The target was RhoF (Ras homolog family member F, filopodia associated), a small GTPase of the Rho family.

Target sequence: MAVPNGSVPGGEPGERESPPAPSGKKELKIVIVGDGGCGKTSLLMVYAKGAFPETYAPSVFEKYTTSITVGNKEVILNLYDTAGQEDYDRLRPLSYQNTNMVLICYDVMNPTSYDNVLIKWYPEVSHFCRGVPLILIGCKTDLRKDKEHLRKLMSSEQEPITYNQGEAACQQMKAQAYLECSAKCRENIEDIFKEATNIALNAMKKAKRRKKKKRCSIL

The starting design was a 69-residue helical minibinder: QSLKEELEELLKELEEAAKEGPPTEEQIFKGLKALYKYFEKMKEDNKEFDEEIIDKLLELIKKFIKANQ

Here is the predicted structure of the unmutated complex.
Amino acid sequence: MAVPNGSVPGGEPGERESPPAPSGKKELKIVIVGDGGCGKTSLLMVYAKGAFPETYAPSVFEKYTTSITVGNKEVILNLYDTAGQEDYDRLRPLSYQNTNMVLICYDVMNPTSYDNVLIKWYPEVSHFCRGVPLILIGCKTDLRKDKEHLRKLMSSEQEPITYNQGEAACQQMKAQAYLECSAKCRENIEDIFKEATNIALNAMKKAKRRKKKKRCSIL
Amino acid sequence: QSLKEELEELLKELEEAAKEGPPTEEQIFKGLKALYKYFEKMKEDNKEFDEEIIDKLLELIKKFIKANQ
Repeated sequence: MAVPNGSVPGGEPGERESPPAPSGKKELKIVIVGDGGCGKTSLLMVYAKGAFPETYAPSVFEKYTTSITVGNKEVILNLYDTAGQEDYDRLRPLSYQNTNMVLICYDVMNPTSYDNVLIKWYPEVSHFCRGVPLILIGCKTDLRKDKEHLRKLMSSEQEPITYNQGEAACQQMKAQAYLECSAKCRENIEDIFKEATNIALNAMKKAKRRKKKKRCSIL
Repeated sequence: QSLKEELEELLKELEEAAKEGPPTEEQIFKGLKALYKYFEKMKEDNKEFDEEIIDKLLELIKKFIKANQ
């Protein structure tokens, strides 16, 4: 029978309230952008809260904090959702300060949202988040075989965006990776944030090495 | 008190805090959420935006961007 090491009341008055020192854990800021309704808010809610909203909730400017373990390192993720409607184009850059990673999302069943990756989102992020690594994400992949959604696309003479098209856009914008997910089916959700964390950590290491190399050069 | 007046009060508070240094990230995000609510309400009511409030927020963004370069 194990007895807890329940000491005799020691009477040590020096109760030390030690607020947690900085844990020594790294923190990352990840900003998520894309057209309204593209699936980015559902991706965040499934990952951070474990729940898929039954209907699209208009996503706004919101912050979620969670943690992830990568290679025995615990990393704190500060995930920033953004409003993608053009009305908020002047406001959205307020979210971009101190960003370590940007996820650019589009809906694989919405060719306009795919076009806007290159026309709107990449230019905006490149301007405000210089040197920050990017990941391109195709959302709602479960809908590629949904008959009702396919019929709506065909009525507009359009087709779902293919994986190869996503990879091509990724290469054109020089994003670090192209990933696909289904928040509804909970497919590849954790892999996105694991990959984002690894890429962001590597980018931070490279930035430190460049600063150190500069200091060691001629003054 | 209208939503515009509430937003003006919040922006004055943020502006005063920013005089002591660049706004913190938390202050900026709080202001961003308040402006989002303002924009949504004006769109719902089909009312005109106050561009002076928007311009003041954009000035705060410029100060923050310069502080991070």

The site spanned the target's strand residues F61, E62, K63 and Y80, helical residues R90, L91, R92, L94 and S95, and loop residues V60, A83, D87, Y88 and Q97. Binder helices 2 and 3 faced it. All structures and effects on binding were computed, and none was tested experimentally. Each trial mutated the working design, the best binder up to that point.

## Trial 1: Y36R

Y36, on binder helix 2, packed against target V60, F61, A83 and Y88. The calculation strongly disfavored Y36R and gave no reliable binding pose. This largely nonpolar patch probably suited an aromatic ring much better than a flexible, charged side chain.

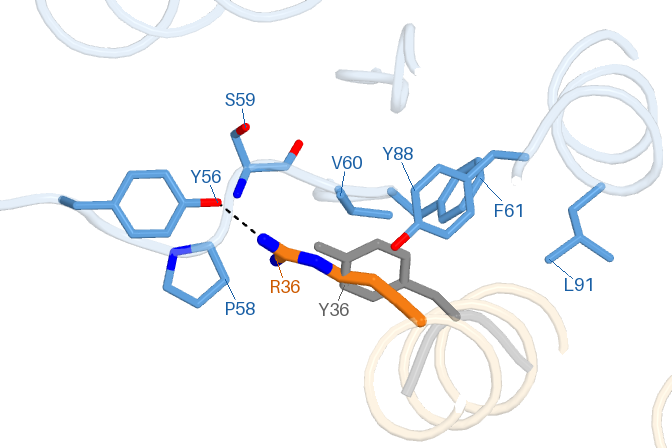
Y36R near target V60, F61 and Y88, with the old side chain gray, the new one orange and target residues blue. Only one of the repeated predictions is pictured each time, with dashes for its possible hydrogen bonds; the text follows the consensus of the predictions, so the two can differ.

## Trial 2: L32I

L32, on helix 2, contacted target F61, L91, L94 and S95. L32I was strongly favored and entered the working design. Isoleucine retained only F61 and L94, while binder Y36 gained target L91 and binder F39 gained target R90. Binder E25 lost its polar bonds to target K29 and Y80, and binder F29 left target E62. The β-branched side chain may have let neighboring aromatics settle more closely.

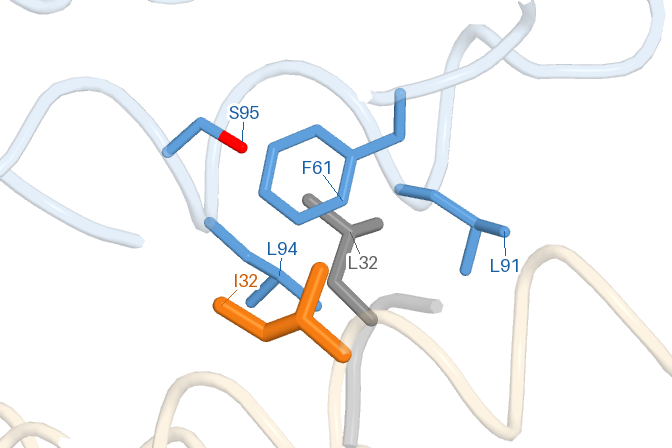
L32I with target F61, L91, L94 and S95.

## Trial 3: K43V

K43, on helix 2, formed a salt bridge with target D87. The calculation was indifferent to K43V, and lysine was kept. Valine still touched D87, suggesting that the charge pair contributed little on balance.

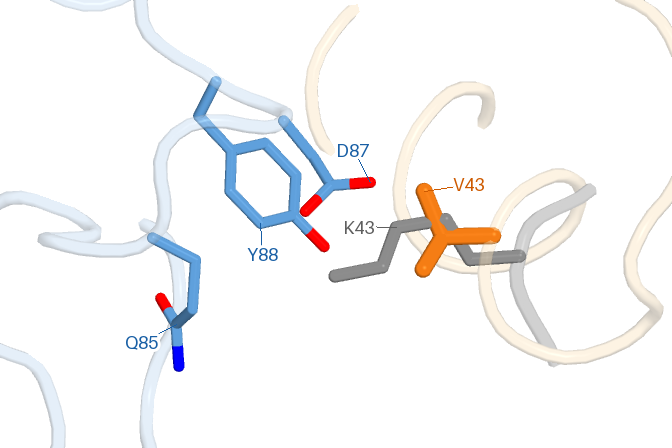
K43V beside target Q85, D87 and Y88.

## Trial 4: E51F

E51, on helix 3, made a salt bridge to target R90. E51F was strongly disfavored. Phenylalanine packed against R90, but the binder shifted, and its L35, F39 and I61 lost contact with target L91, R90 and L94, respectively. The charge pair may have helped hold the helices in position.

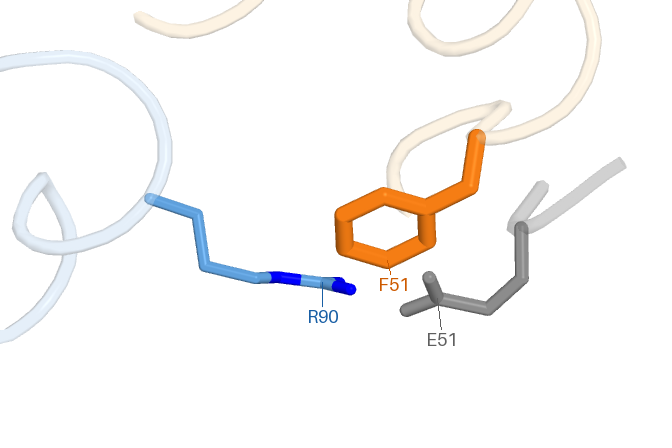
E51F beside target R90.

## Trial 5: I32L/F39M/I61V

Binder I32 touched target F61 and L94, F39 touched Y88, R90 and L91, and I61 touched L94. The calculation strongly disfavored I32L/F39M/I61V. The new residues kept those partners, except that M39 missed R90. Undoing the earlier L32I gain plausibly contributed, but the three effects could not be separated.

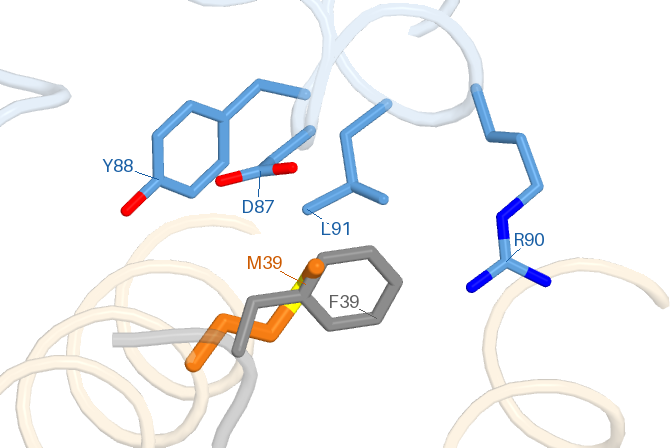
F39M, one of the three mutations, with target D87, Y88, R90 and L91.

## Trial 6: F39L

F39, on helix 2, lay against target Y88, R90 and L91. F39L was disfavored. Leucine reached only Y88, the pose moved, and binder Y36 lost target L91. The broader phenyl ring was probably needed to span all three residues.

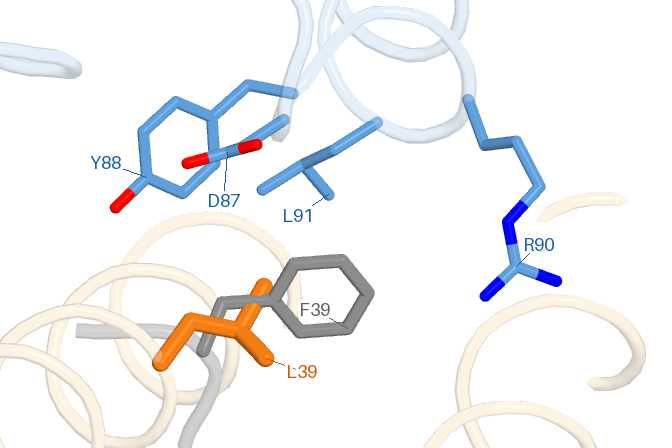
F39L with target D87, Y88, R90 and L91.

## Trial 7: K43F

K43F placed an aromatic ring where binder K43 had paired with target D87. The calculation disfavored it. Phenylalanine contacted target D87 and Y88, while binder F39 lost target R90. Since valine had been tolerated, bulk was a likelier cause than the missing charge.

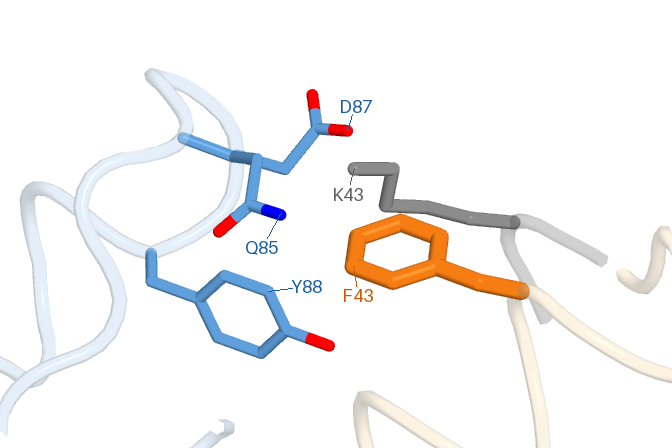
K43F beside target Q85, D87 and Y88.

## Trial 8: I61A

I61, on helix 3, rested on target L94. Shortening it to alanine was strongly disfavored. A61 still touched L94, but binder F39 lost target R90, which now met binder D55 and L58. A methyl group presumably buried too little of L94 and may have loosened the binder's own packing.

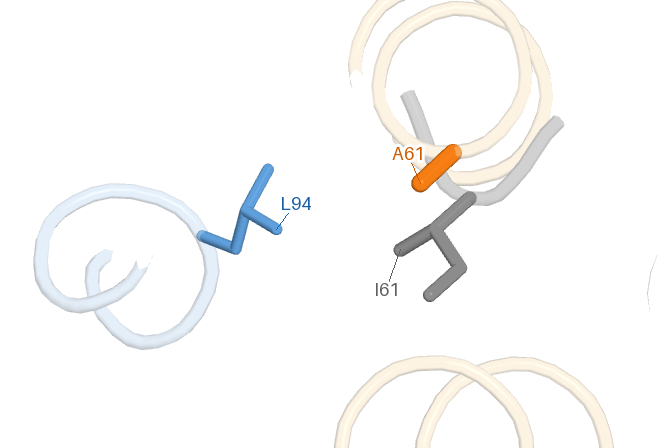
I61A against target L94.

## Trial 9: L35W

L35, on helix 2, packed against target L91. The calculation strongly disfavored L35W. Tryptophan kept that contact, but the pose changed: binder Y36 and F39 both lost L91, and F39 also lost target R90. The indole appeared too large for a surface shared with two aromatic neighbors.

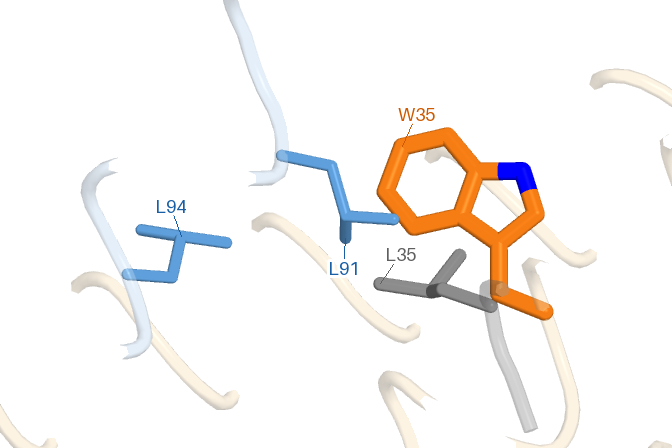
L35W with target L91 and L94.

## Trial 10: E40A

E40, on helix 2, only grazed target V60 and Y88 in the working design. E40A was favored and carried forward. Alanine remained in marginal contact with Y88, so the contacts did not explain the gain. Its high helix propensity, or removal of a charge beside a nonpolar patch, may have helped.

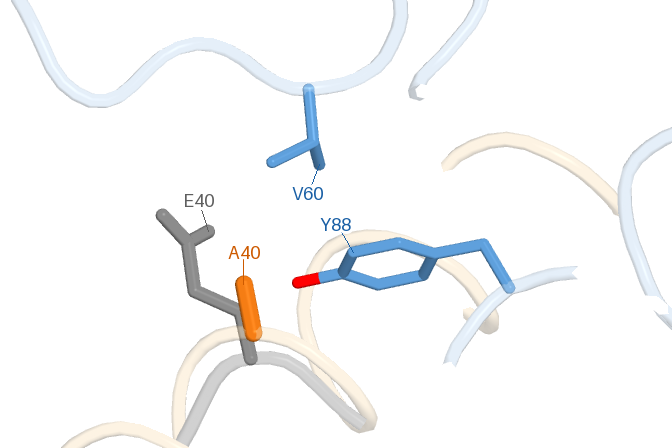
E40A near target V60 and Y88.

## Trial 11: K63I

Binder K63, on helix 3, had no persistent contact with the target. K63I was neutral in the calculation and was not adopted. Isoleucine likewise stayed clear of the target, consistent with a position outside the interface.

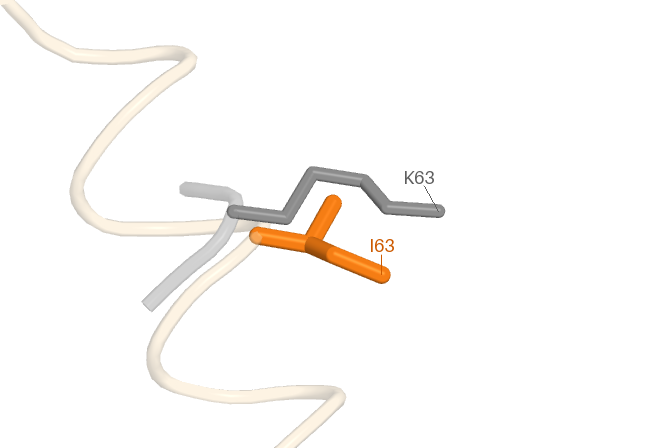
Binder K63I, with no target residue close enough to draw.

## Trial 12: E25K

E25, on helix 2, lightly touched target N98. The charge reversal E25K was disfavored. Lysine made no lasting target contact, and so small a loss hardly explained the result. Repulsion from nearby target K29, or a positive charge near the helix's N-terminus, may have contributed.

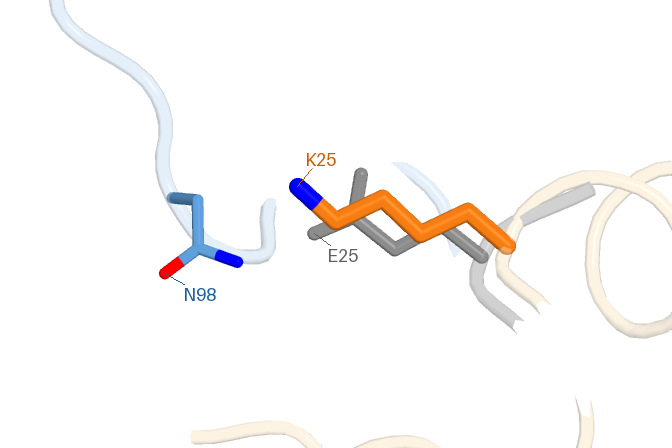
E25K near target N98.

## Trial 13: I54V/L58I/K63I

On binder helix 3, I54 brushed target R90, L58 packed against target L94, and K63 made no steady contact. The calculation favored I54V/L58I/K63I, and all three joined the working design. V54 still brushed R90, I58 reached both L91 and L94, and binder D55 gained a salt bridge to R90. K63I alone had been neutral, pointing tentatively to the other two mutations, though neither was isolated.

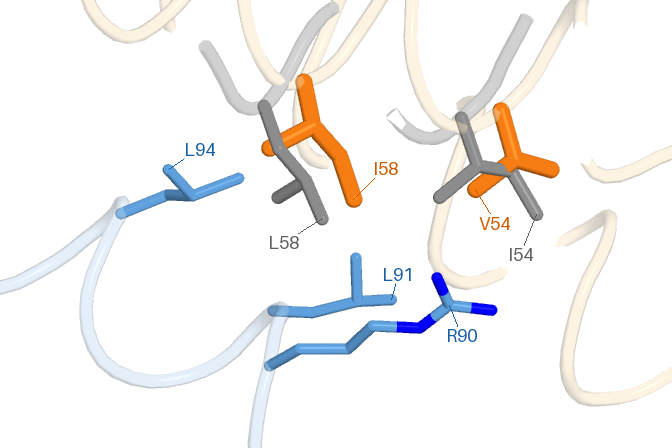
L58I and I54V with target R90, L91 and L94.

## Trial 14: L35V/D55W/I61Y

Binder L35 contacted target L91, D55 paired with target R90, and I61 contacted target L94. L35V/D55W/I61Y was strongly disfavored, and no dependable pose emerged. Reduced packing at position 35, the lost salt bridge or crowding by either new ring could have been responsible.

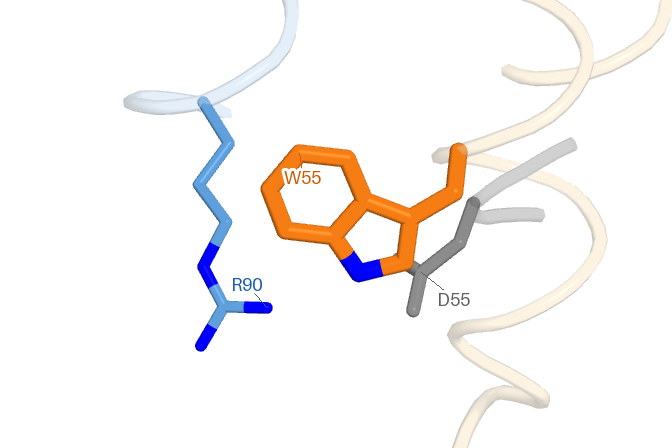
D55W, one of the three mutations, beside target R90.

## Trial 15: I58F

I58, on helix 3, packed against target L91 and L94. The calculation disfavored I58F. Phenylalanine kept both and added target R90, but binder F29 lost target Y80. The larger ring may have strained the fit elsewhere.

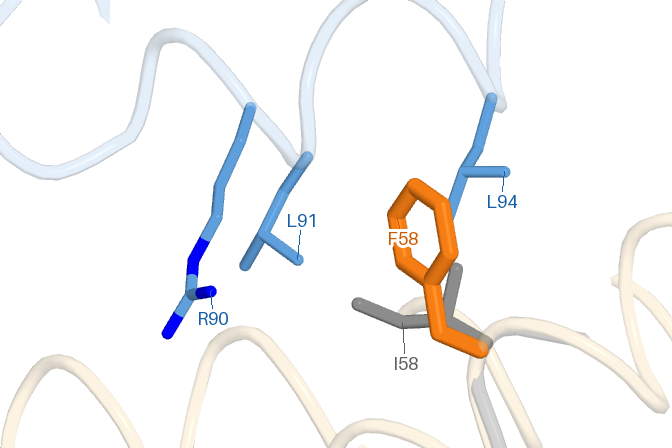
I58F with target R90, L91 and L94, the old binder laid onto the new pose.

## Trial 16: L3K

L3, on helix 1, made no sustained contact with the target. L3K was neither favored nor disfavored, and leucine was retained. Lysine made no steady contact either, as expected away from the site.

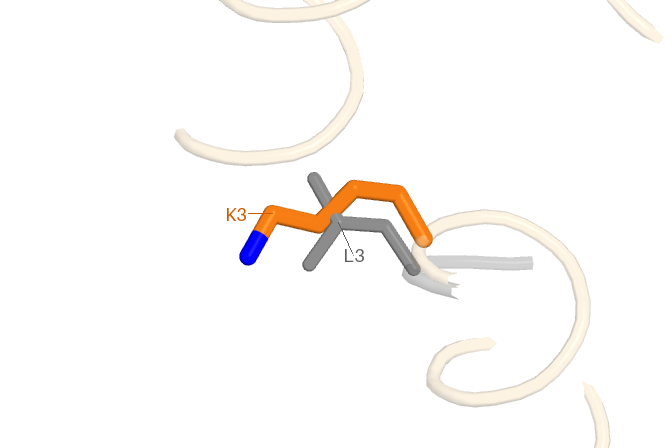
L3K, with no target residue close enough to draw.

## Final design

The best design carried L32I/E40A/I54V/L58I/K63I. The calculation strongly favored it over the start and predicted its interface with confidence.

Final sequence: QSLKEELEELLKELEEAAKEGPPTEEQIFKGIKALYKYFAKMKEDNKEFDEEIVDKLIELIKIFIKANQ

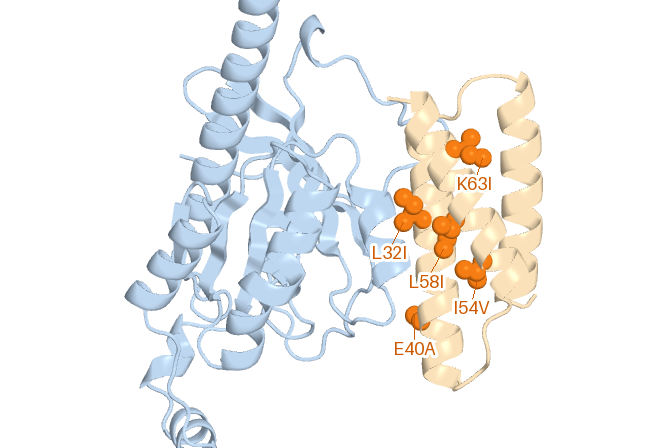
The final complex, with the target pale blue, the binder pale orange and side chains that differ from the start as orange spheres.

The predictions favored a hydrophobic binder face covering target F61, Y88, L91 and L94. On helix 2, this meant tyrosine at 36, phenylalanine at 39, isoleucine at 32 and leucine at 35. Binder F29 and K33, never mutated, covered the target's strands. On helix 3, isoleucines at 58 and 61 suited target L94, with K62 and I65 extending the contact.

At the rim, the predictions favored an acid at binder 51 facing target R90, accompanied by D55, as well as alanine over glutamate at 40 and glutamate over lysine at 25. Binder position 43 accepted lysine or valine, and the mutations at 3 and 63 made little difference alone. Changes to avoid were arginine at 36, smaller side chains at 39 or 61, and aromatic rings at 35, 43, 51 or 58, even where they added contacts.